Recognition of rubrerythrin by a helical minibinder

The target was a rubrerythrin from Candidatus Kryptonia, or possibly one domain of it. Its binding site ran along its helices and took in a short loop, mixing nonpolar side chains with polar and charged ones. The binder, 94 residues long, laid two helices against this surface.

Target sequence: MSCEEKEIKNIMIEILRVAIEREKDSFDYYYSASLKACDPSIQKFLLELAEMEKEHRRLLEEKLQQLEAEISVLDGIRSSFEHYE

Starting binder: NFSDELQKLKKKFEKQLDRLYKFQEKIKREAEEEKEDEDGDDDDDDDDDDDDDDDDDDDDEEDEEAVIGQLLIAKAIDHQLDNLELLDILLELL

The two are predicted to dock like this:
């Protein structure tokens, strides 16, 4: 529970947020591209990619929520040990 | 374990990327074979009259659809490469 460990978790949180936004952009692209494609095999492949992005986003969001909760618990413990005498 | 989950995800992205490259190659090859099957153009027939309602819209549409399909797959490849880059960064932090 060092300051460096908390800083690494904060860096991971920022990168996870970027990755989640990329997954959302990729889903939007794959789905809209499937509507533009005339070839049915291209349409099917893009829709498979869109479904894959939804599952990947869910994994990343679960980890993000976990890290955010860990940081909040650490901050709450630190505040409880502040002296309010 | 999140590191194991990220490595599994990376493998899935790599498989999909390989499928995208193969699919891109297939589309490019099919477009080139259509040109080669015409095998040099037959002589242009000049028996054409001069003001039919032209029906040349299908030629333009076919070329546009082939180009659009290739562009859609190329951009999908770019999306997969970007996602792999972020996964690699996450794995380096773990």
């Amino acid at each position: 529970m060092s300051c460096e460990e908390k800083e690494i978790k904060n860096i991971m949180i920022e990168i996870l947020r970027v990755a989640i936004e990329r997954e959302k952009d990729s889903f939007d692209y794959y789905y809209s591209a499937s509507l533009k494609a005339c070839d049915p095999s291209i349409q099917k492949f893009l829709l498979e990619l869109a479904e894959m992005e939804k599952e990947h986003r869910r994994l990343l969001e679960e980890k993000l929520q976990q890290l955010e909760a860990e940081i909040s618990v650490l901050d709450g413990i630190r505040s409880s040990f502040e002296h309010y005498e | 374990n999140f590191s194991d989950e990220l490595q599994k995800l990376k493998k899935k992205f790599e498989k999909q990327l390989d499928r995208l490259y193969k699919f891109q190659e297939k589309i490019k090859r099919e477009a080139e074979e259509e040109k080669e099957d015409e095998d040099g153009d037959d002589d242009d027939d000049d028996d054409d009259d001069d003001d039919d309602d032209d029906d040349d819209d299908d030629d333009d549409e076919e070329d546009e659809e082939a180009v659009i399909g290739q562009l859609l797959i190329a951009k999908a490849i770019d999306h997969q490469l970007d996602n792999l880059e972020l996964l690699d960064i996450l794995l380096e932090l773990l």

Nothing was measured in a laboratory: all structures and outcomes were computed. Each variant carried several swaps in the binder and was compared with the incumbent, the best design up to that point.

The first variant combined R19Q, K75S and L86Y. R19 had formed a salt bridge with target E48, K75 had rested on target Y29, and L86 on target V18, A19 and R22. According to the prediction, these swaps made the binder worse at holding the target, and the starting design stayed. S75 hydrogen-bonded to Y29, but neutral Q19 gave up the salt bridge and the larger Y86 lost A19. Either loss may have outweighed the gain.

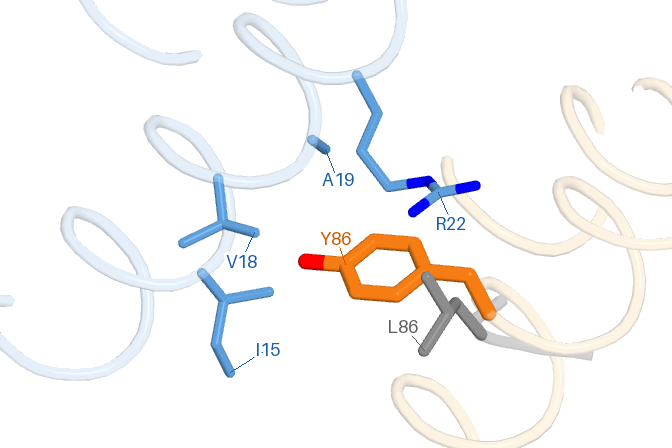
L86Y beside target I15, V18, A19 and R22, with the old binder laid onto the new pose, the old side chain gray, the new one orange and target residues blue. Throughout, dashed lines are the polar contacts of just the one model drawn; the description keeps to bonds found in a majority of the models.

Next came L20I, G69E and H79M. L20 had lain against target F45 and L49, G69 had grazed target I42, and H79 had met target S26, Y29 and Y30, hydrogen-bonding to the serine. Given these swaps, the binder was expected to bind better, and this variant became the incumbent. I20 kept the same partners, while M79 retained S26 and Y29 without the hydrogen bond. E69 reached target A37 and I42 and hydrogen-bonded to the loop backbone at C38 and D39. A carboxylate suits exposed backbone amides, so this anchor was a plausible source of the gain, though it was not tested alone.

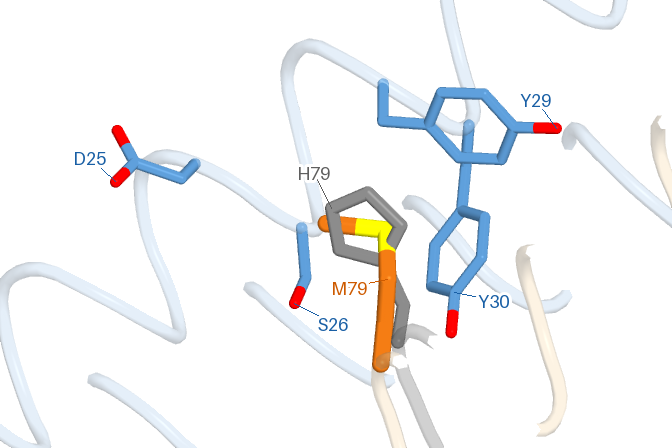
H79M beside target D25, S26, Y29 and Y30.

F23P, L72D and I73L altered a nonpolar cluster. F23 had touched target I42 and F45, and I73 target F45 and L46. L72 had covered target Y29, A33, K36 and A37, with a backbone hydrogen bond to Y29. With these swaps adopted, the target was predicted to be held far more weakly, and the incumbent remained. No reliable pose emerged. Proline within a helix and a charge on a largely nonpolar patch were both plausible causes.

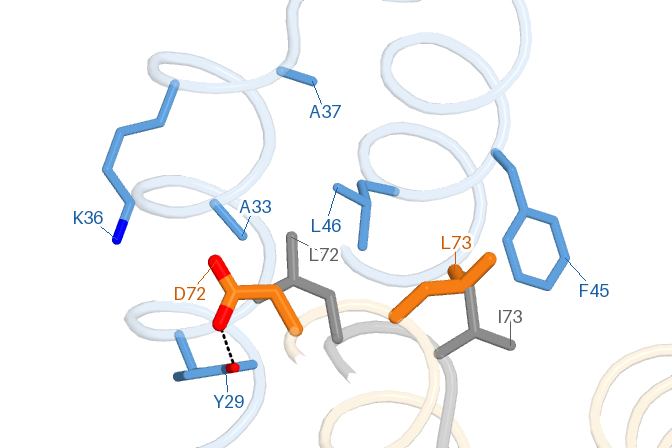
L72D and I73L with target Y29, A33, K36, A37, F45 and L46.

Another variant paired F23M, at the contact with target I42 and F45, with E69D, at the target's loop. In predicted binding it was about unchanged, and it was not kept. M23 met the same partners, and D69 preserved the backbone hydrogen bonds despite lying near the like charge of target D39. Each replacement apparently supplied enough of the original chemistry.

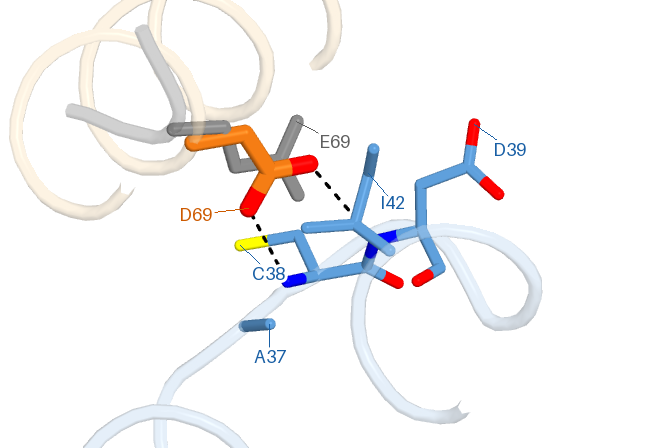
E69D beside target A37, C38, D39 and I42.

E5D, L72P and L86M followed. E5 had formed a salt bridge with target K63, L72 had covered the patch around target A33, and L86 had met target V18, A19 and R22. Computed binding under these swaps was impaired, so the incumbent stood. D5 kept the bridge, and M86 shifted to target I15 and A19. P72 reached target L46 but lost K36, A37 and the hydrogen bond to Y29, while binder E69 lost its bond to target D39. Proline may have distorted this part of the helix.

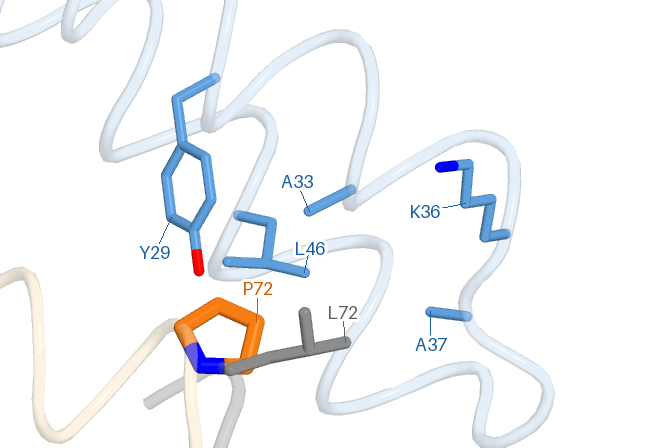
L72P with target Y29, A33, K36, A37 and L46.

The next swaps were L72Y, D82Y and L94E. L72 had lain between target Y29 and A37, D82 had made a backbone hydrogen bond with target R22, and L94 had touched target M12. The prediction made this binder worse at holding the target, and it was set aside. Y72 lost the same contacts as P72, suggesting that leucine's shape suited the patch. However, Y82 also lost its hydrogen bond, E94 put a charge against M12, and binder N83 no longer bonded to target S26.

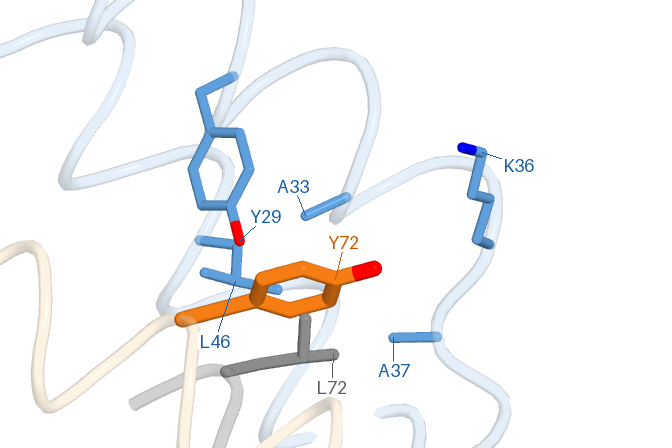
L72Y with target Y29, A33, K36, A37 and L46.

Q16M and N83F replaced two amides. Q16 had rested on target L49 and M52, and N83 had hydrogen-bonded to target E23 and S26. So altered, the binder was expected to bind far worse, and the incumbent stayed. M16 kept its partners and added target E53, whereas F83 merely leaned on E23. A ring unable to replace the asparagine's hydrogen bonds seemed the likelier cause.

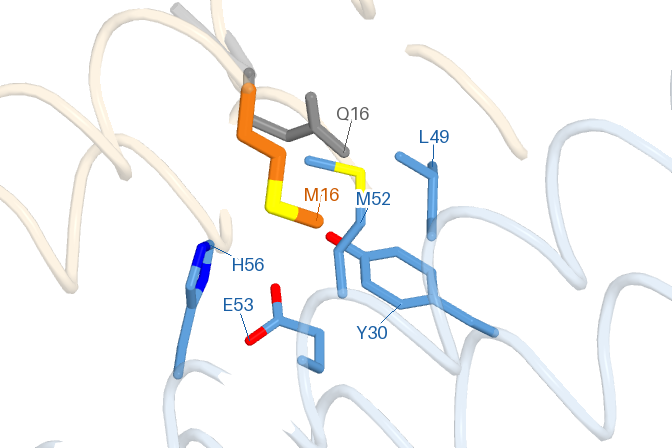
Q16M among target Y30, L49, M52, E53 and H56.

F2M and E5D lay at the start of the binder's first helix, where F2 had touched target M12, K63 and L67, and E5 had paired with K63. With both adopted, the target was predicted to be held more tightly, and this variant became the incumbent. M2 kept K63 and L67 but lost M12, and D5 preserved the salt bridge. The contacts did not explain the gain.

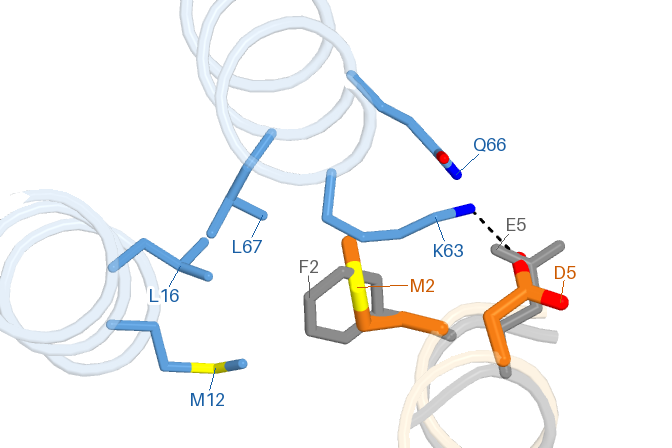
F2M and E5D with target M12, L16, K63, Q66 and L67.

K28M and D59L replaced charged residues that had made no steady contact with the target. As far as modelled binding went, the variant was about unchanged, and it was not carried forward. Neither new side chain engaged the target, which probably explained the indifference.

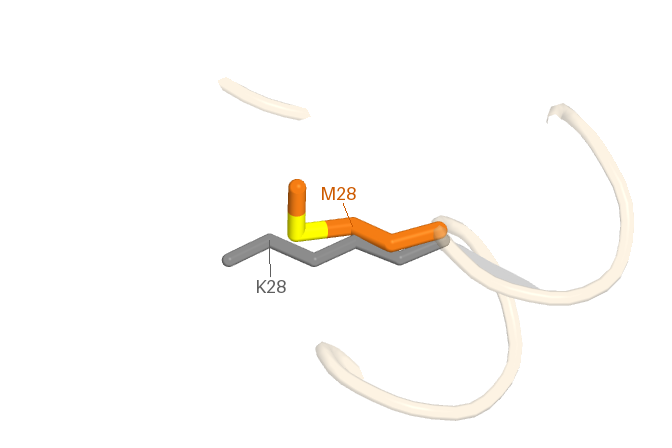
K28M, with no target residue close enough to be drawn.

L6F, F23P and D82E came next. L6 had brushed target K63, F23 had lain on target I42 and F45, and D82 had made its backbone hydrogen bond with target R22. Predicted binding was severely impaired, leaving the incumbent in place. Again no dependable pose was found. The swap shared by both such cases was F23P, and proline, lacking the amide hydrogen a helix needs, was the natural suspect.

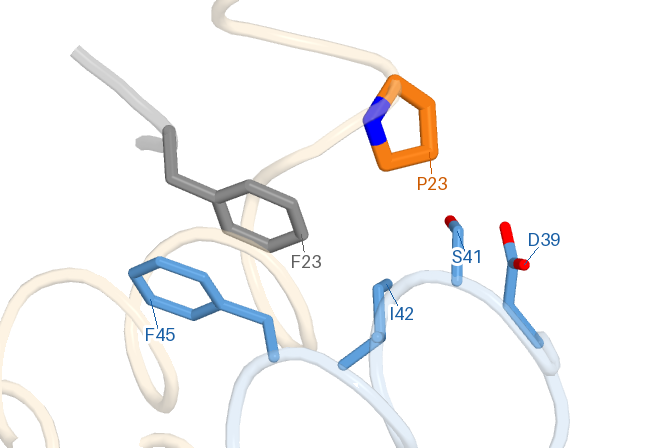
F23P, with the variant laid onto the earlier design's pose, beside target D39, S41, I42 and F45.

D5E restored the longer acid opposite target K63, alongside L87F, whose leucine had scarcely reached target L60. According to the prediction, the pair weakened the binder's hold, and it was dropped. E5 kept the salt bridge and F87 settled against L60, but binder N83 lost its hydrogen bond to target S26. The ring may have disturbed N83, one helical turn away, although the longer acid could also have contributed.

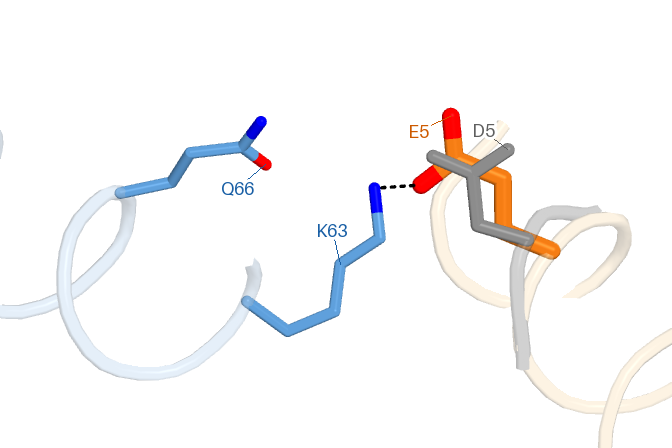
D5E beside target K63 and Q66.

Another variant carried F13K, Q16M and D82E. F13 had rested on target H56. In this incumbent, Q16 had hydrogen-bonded to target E53 and H56 besides touching L49 and M52, and D82 had met target R22. Given these swaps, the binder was expected to bind about as before, and the incumbent was retained. K13 formed salt bridges with target E23 and E53 and hydrogen-bonded to H56, M16 traded hydrogen bonds for wider packing, and E82 kept the bond to R22. Gains and losses may have cancelled. The tolerance of Q16M here pointed further toward N83F as the earlier liability.

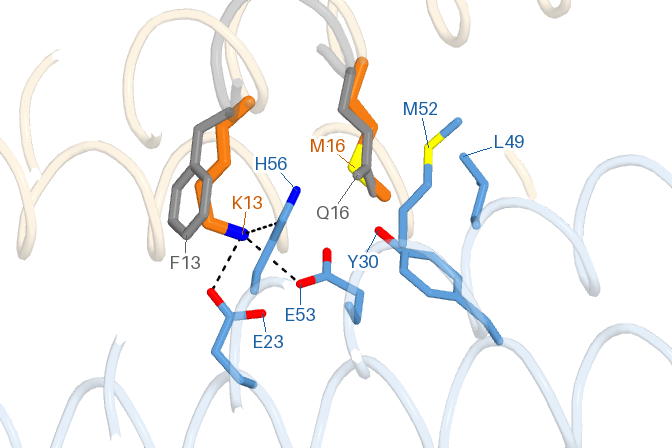
Q16M and F13K among target E23, Y30, L49, M52, E53 and H56.

L6F was then paired with D18N. L6 had only skimmed target K63, and D18 had lacked a steady partner. With these adopted, the target was predicted to be held about equally tightly, and the incumbent stayed. F6 reached target L16 and K63, while N18 remained unengaged. Extra packing at this edge apparently added little.

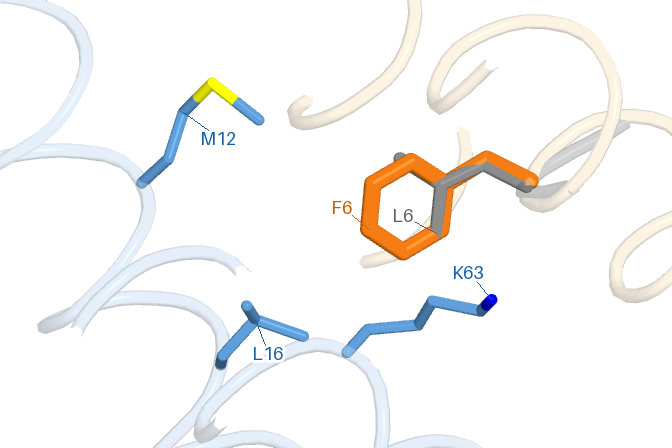
L6F beside target M12, L16 and K63.

D5Q, L9F and L93N were tried together. D5 had paired with target K63, L9 had lain on target L59 and L60, and L93 on target M12. In computed binding the variant was greatly impaired, and it was discarded. F9 kept both leucines, but Q5 lost steady contact and polar N93 only grazed target I8, M12 and I15. Losing both a salt bridge and a nonpolar contact probably loosened this end of the interface.

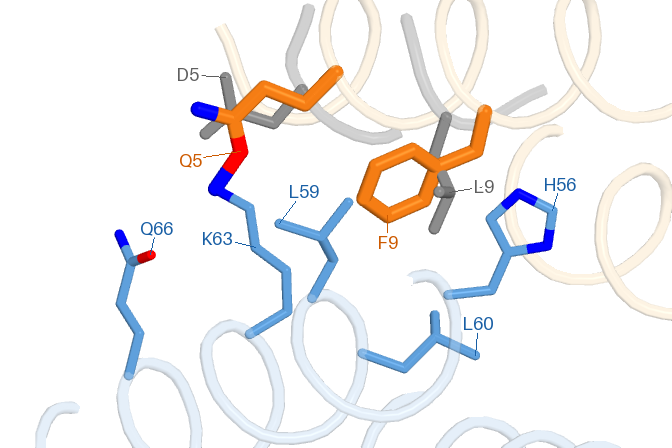
L9F and D5Q with target H56, L59, L60, K63 and Q66.

L9K, L72K and L87T followed. L9 had met target L59 and L60, L72 had covered target A33, K36 and A37, and L87 had lightly touched L60. Binding under these swaps was predicted to be much impaired, and the incumbent stood. No trustworthy pose was obtained. Lysines facing nonpolar surfaces were likely to be costly, and K72 might also have been repelled by target K36.

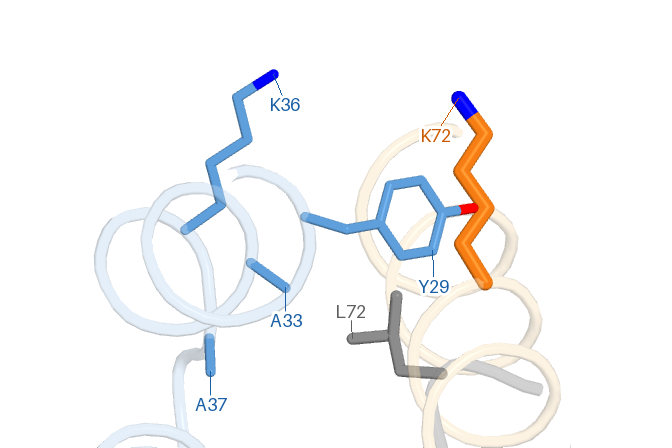
L72K with target Y29, A33, K36 and A37.

K12S accompanied I73L. K12 had made only glancing contact with target H56 and L59, while I73 had sat against target F45 and L46. The prediction left this binder worse at holding the target, and it was not kept. S12 hydrogen-bonded to H56, but L73 lost L46, and binder N83 lost its bond to target S26. Isoleucine's branching may have fitted this spot better.

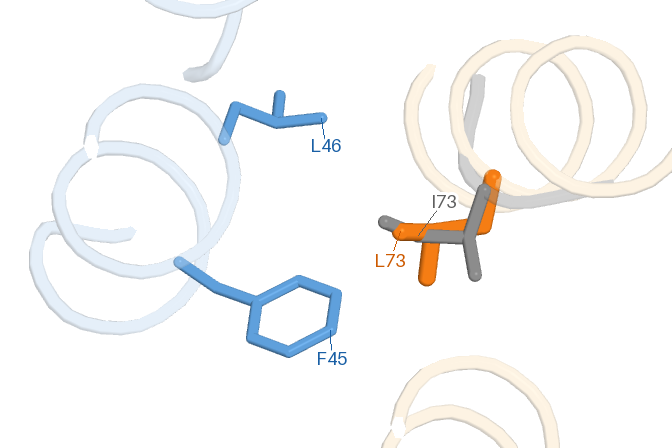
I73L beside target F45 and L46.

M79S and L93F changed residues that had touched target S26 and Y29, and target M12, respectively. Given both, the binder was expected to bind far worse, and the incumbent remained. F93 spread across target I8, I11, M12 and I15, but S79 hardly reached the target, and binder E69 lost both hydrogen bonds to the loop. Serine may have left a gap, or the ring may have shifted the helix.

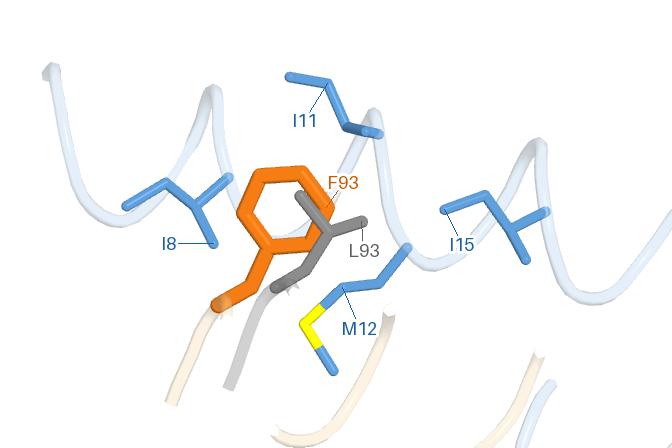
L93F among target I8, I11, M12 and I15.

The best design overall carried F2M, E5D, L20I, G69E and H79M. It was predicted to bind far better than the starting design, with a confidently modelled interface.

Final binder: NMSDDLQKLKKKFEKQLDRIYKFQEKIKREAEEEKEDEDGDDDDDDDDDDDDDDDDDDDDEEDEEAVIEQLLIAKAIDMQLDNLELLDILLELL

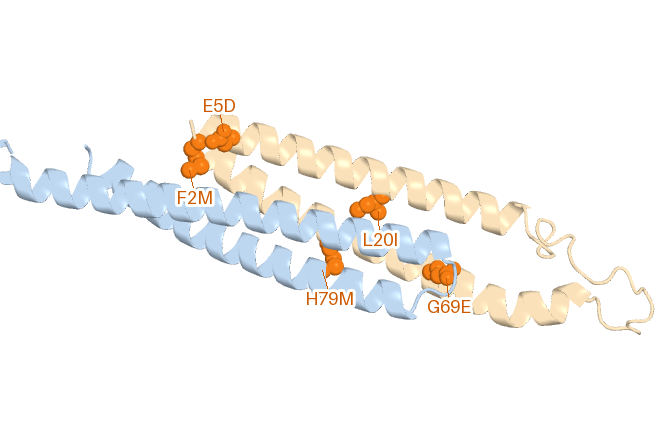
The whole final complex, with the target pale blue, the binder pale orange and side chains that differ from the start as orange spheres.

The predictions favored nonpolar coverage secured by a few polar anchors, although no swap was tested alone. Binder I20, phenylalanine or methionine at 23, and I73 covered the target's I42, F45, L46 and L49. Leucine was preferred at binder 72, against target A33, K36 and A37, and methionine served at 79, against target S26 and Y29. Binder M2, L9, L86, L90 and L93 extended the nonpolar contact. The favored polar groups were an acid at binder 69 for the backbone of target C38 and D39, asparagine at 83 for target S26, aspartate at 5 for target K63, and arginine at 19 for target E48.

The predictions argued against proline in the contacting helices, charges at binder 9 or 72, small polar residues at 79 or 93, and aromatic rings at or near 83. Added contacts brought no predicted benefit in variants that also lost the hydrogen bonds to the target's loop or to its S26.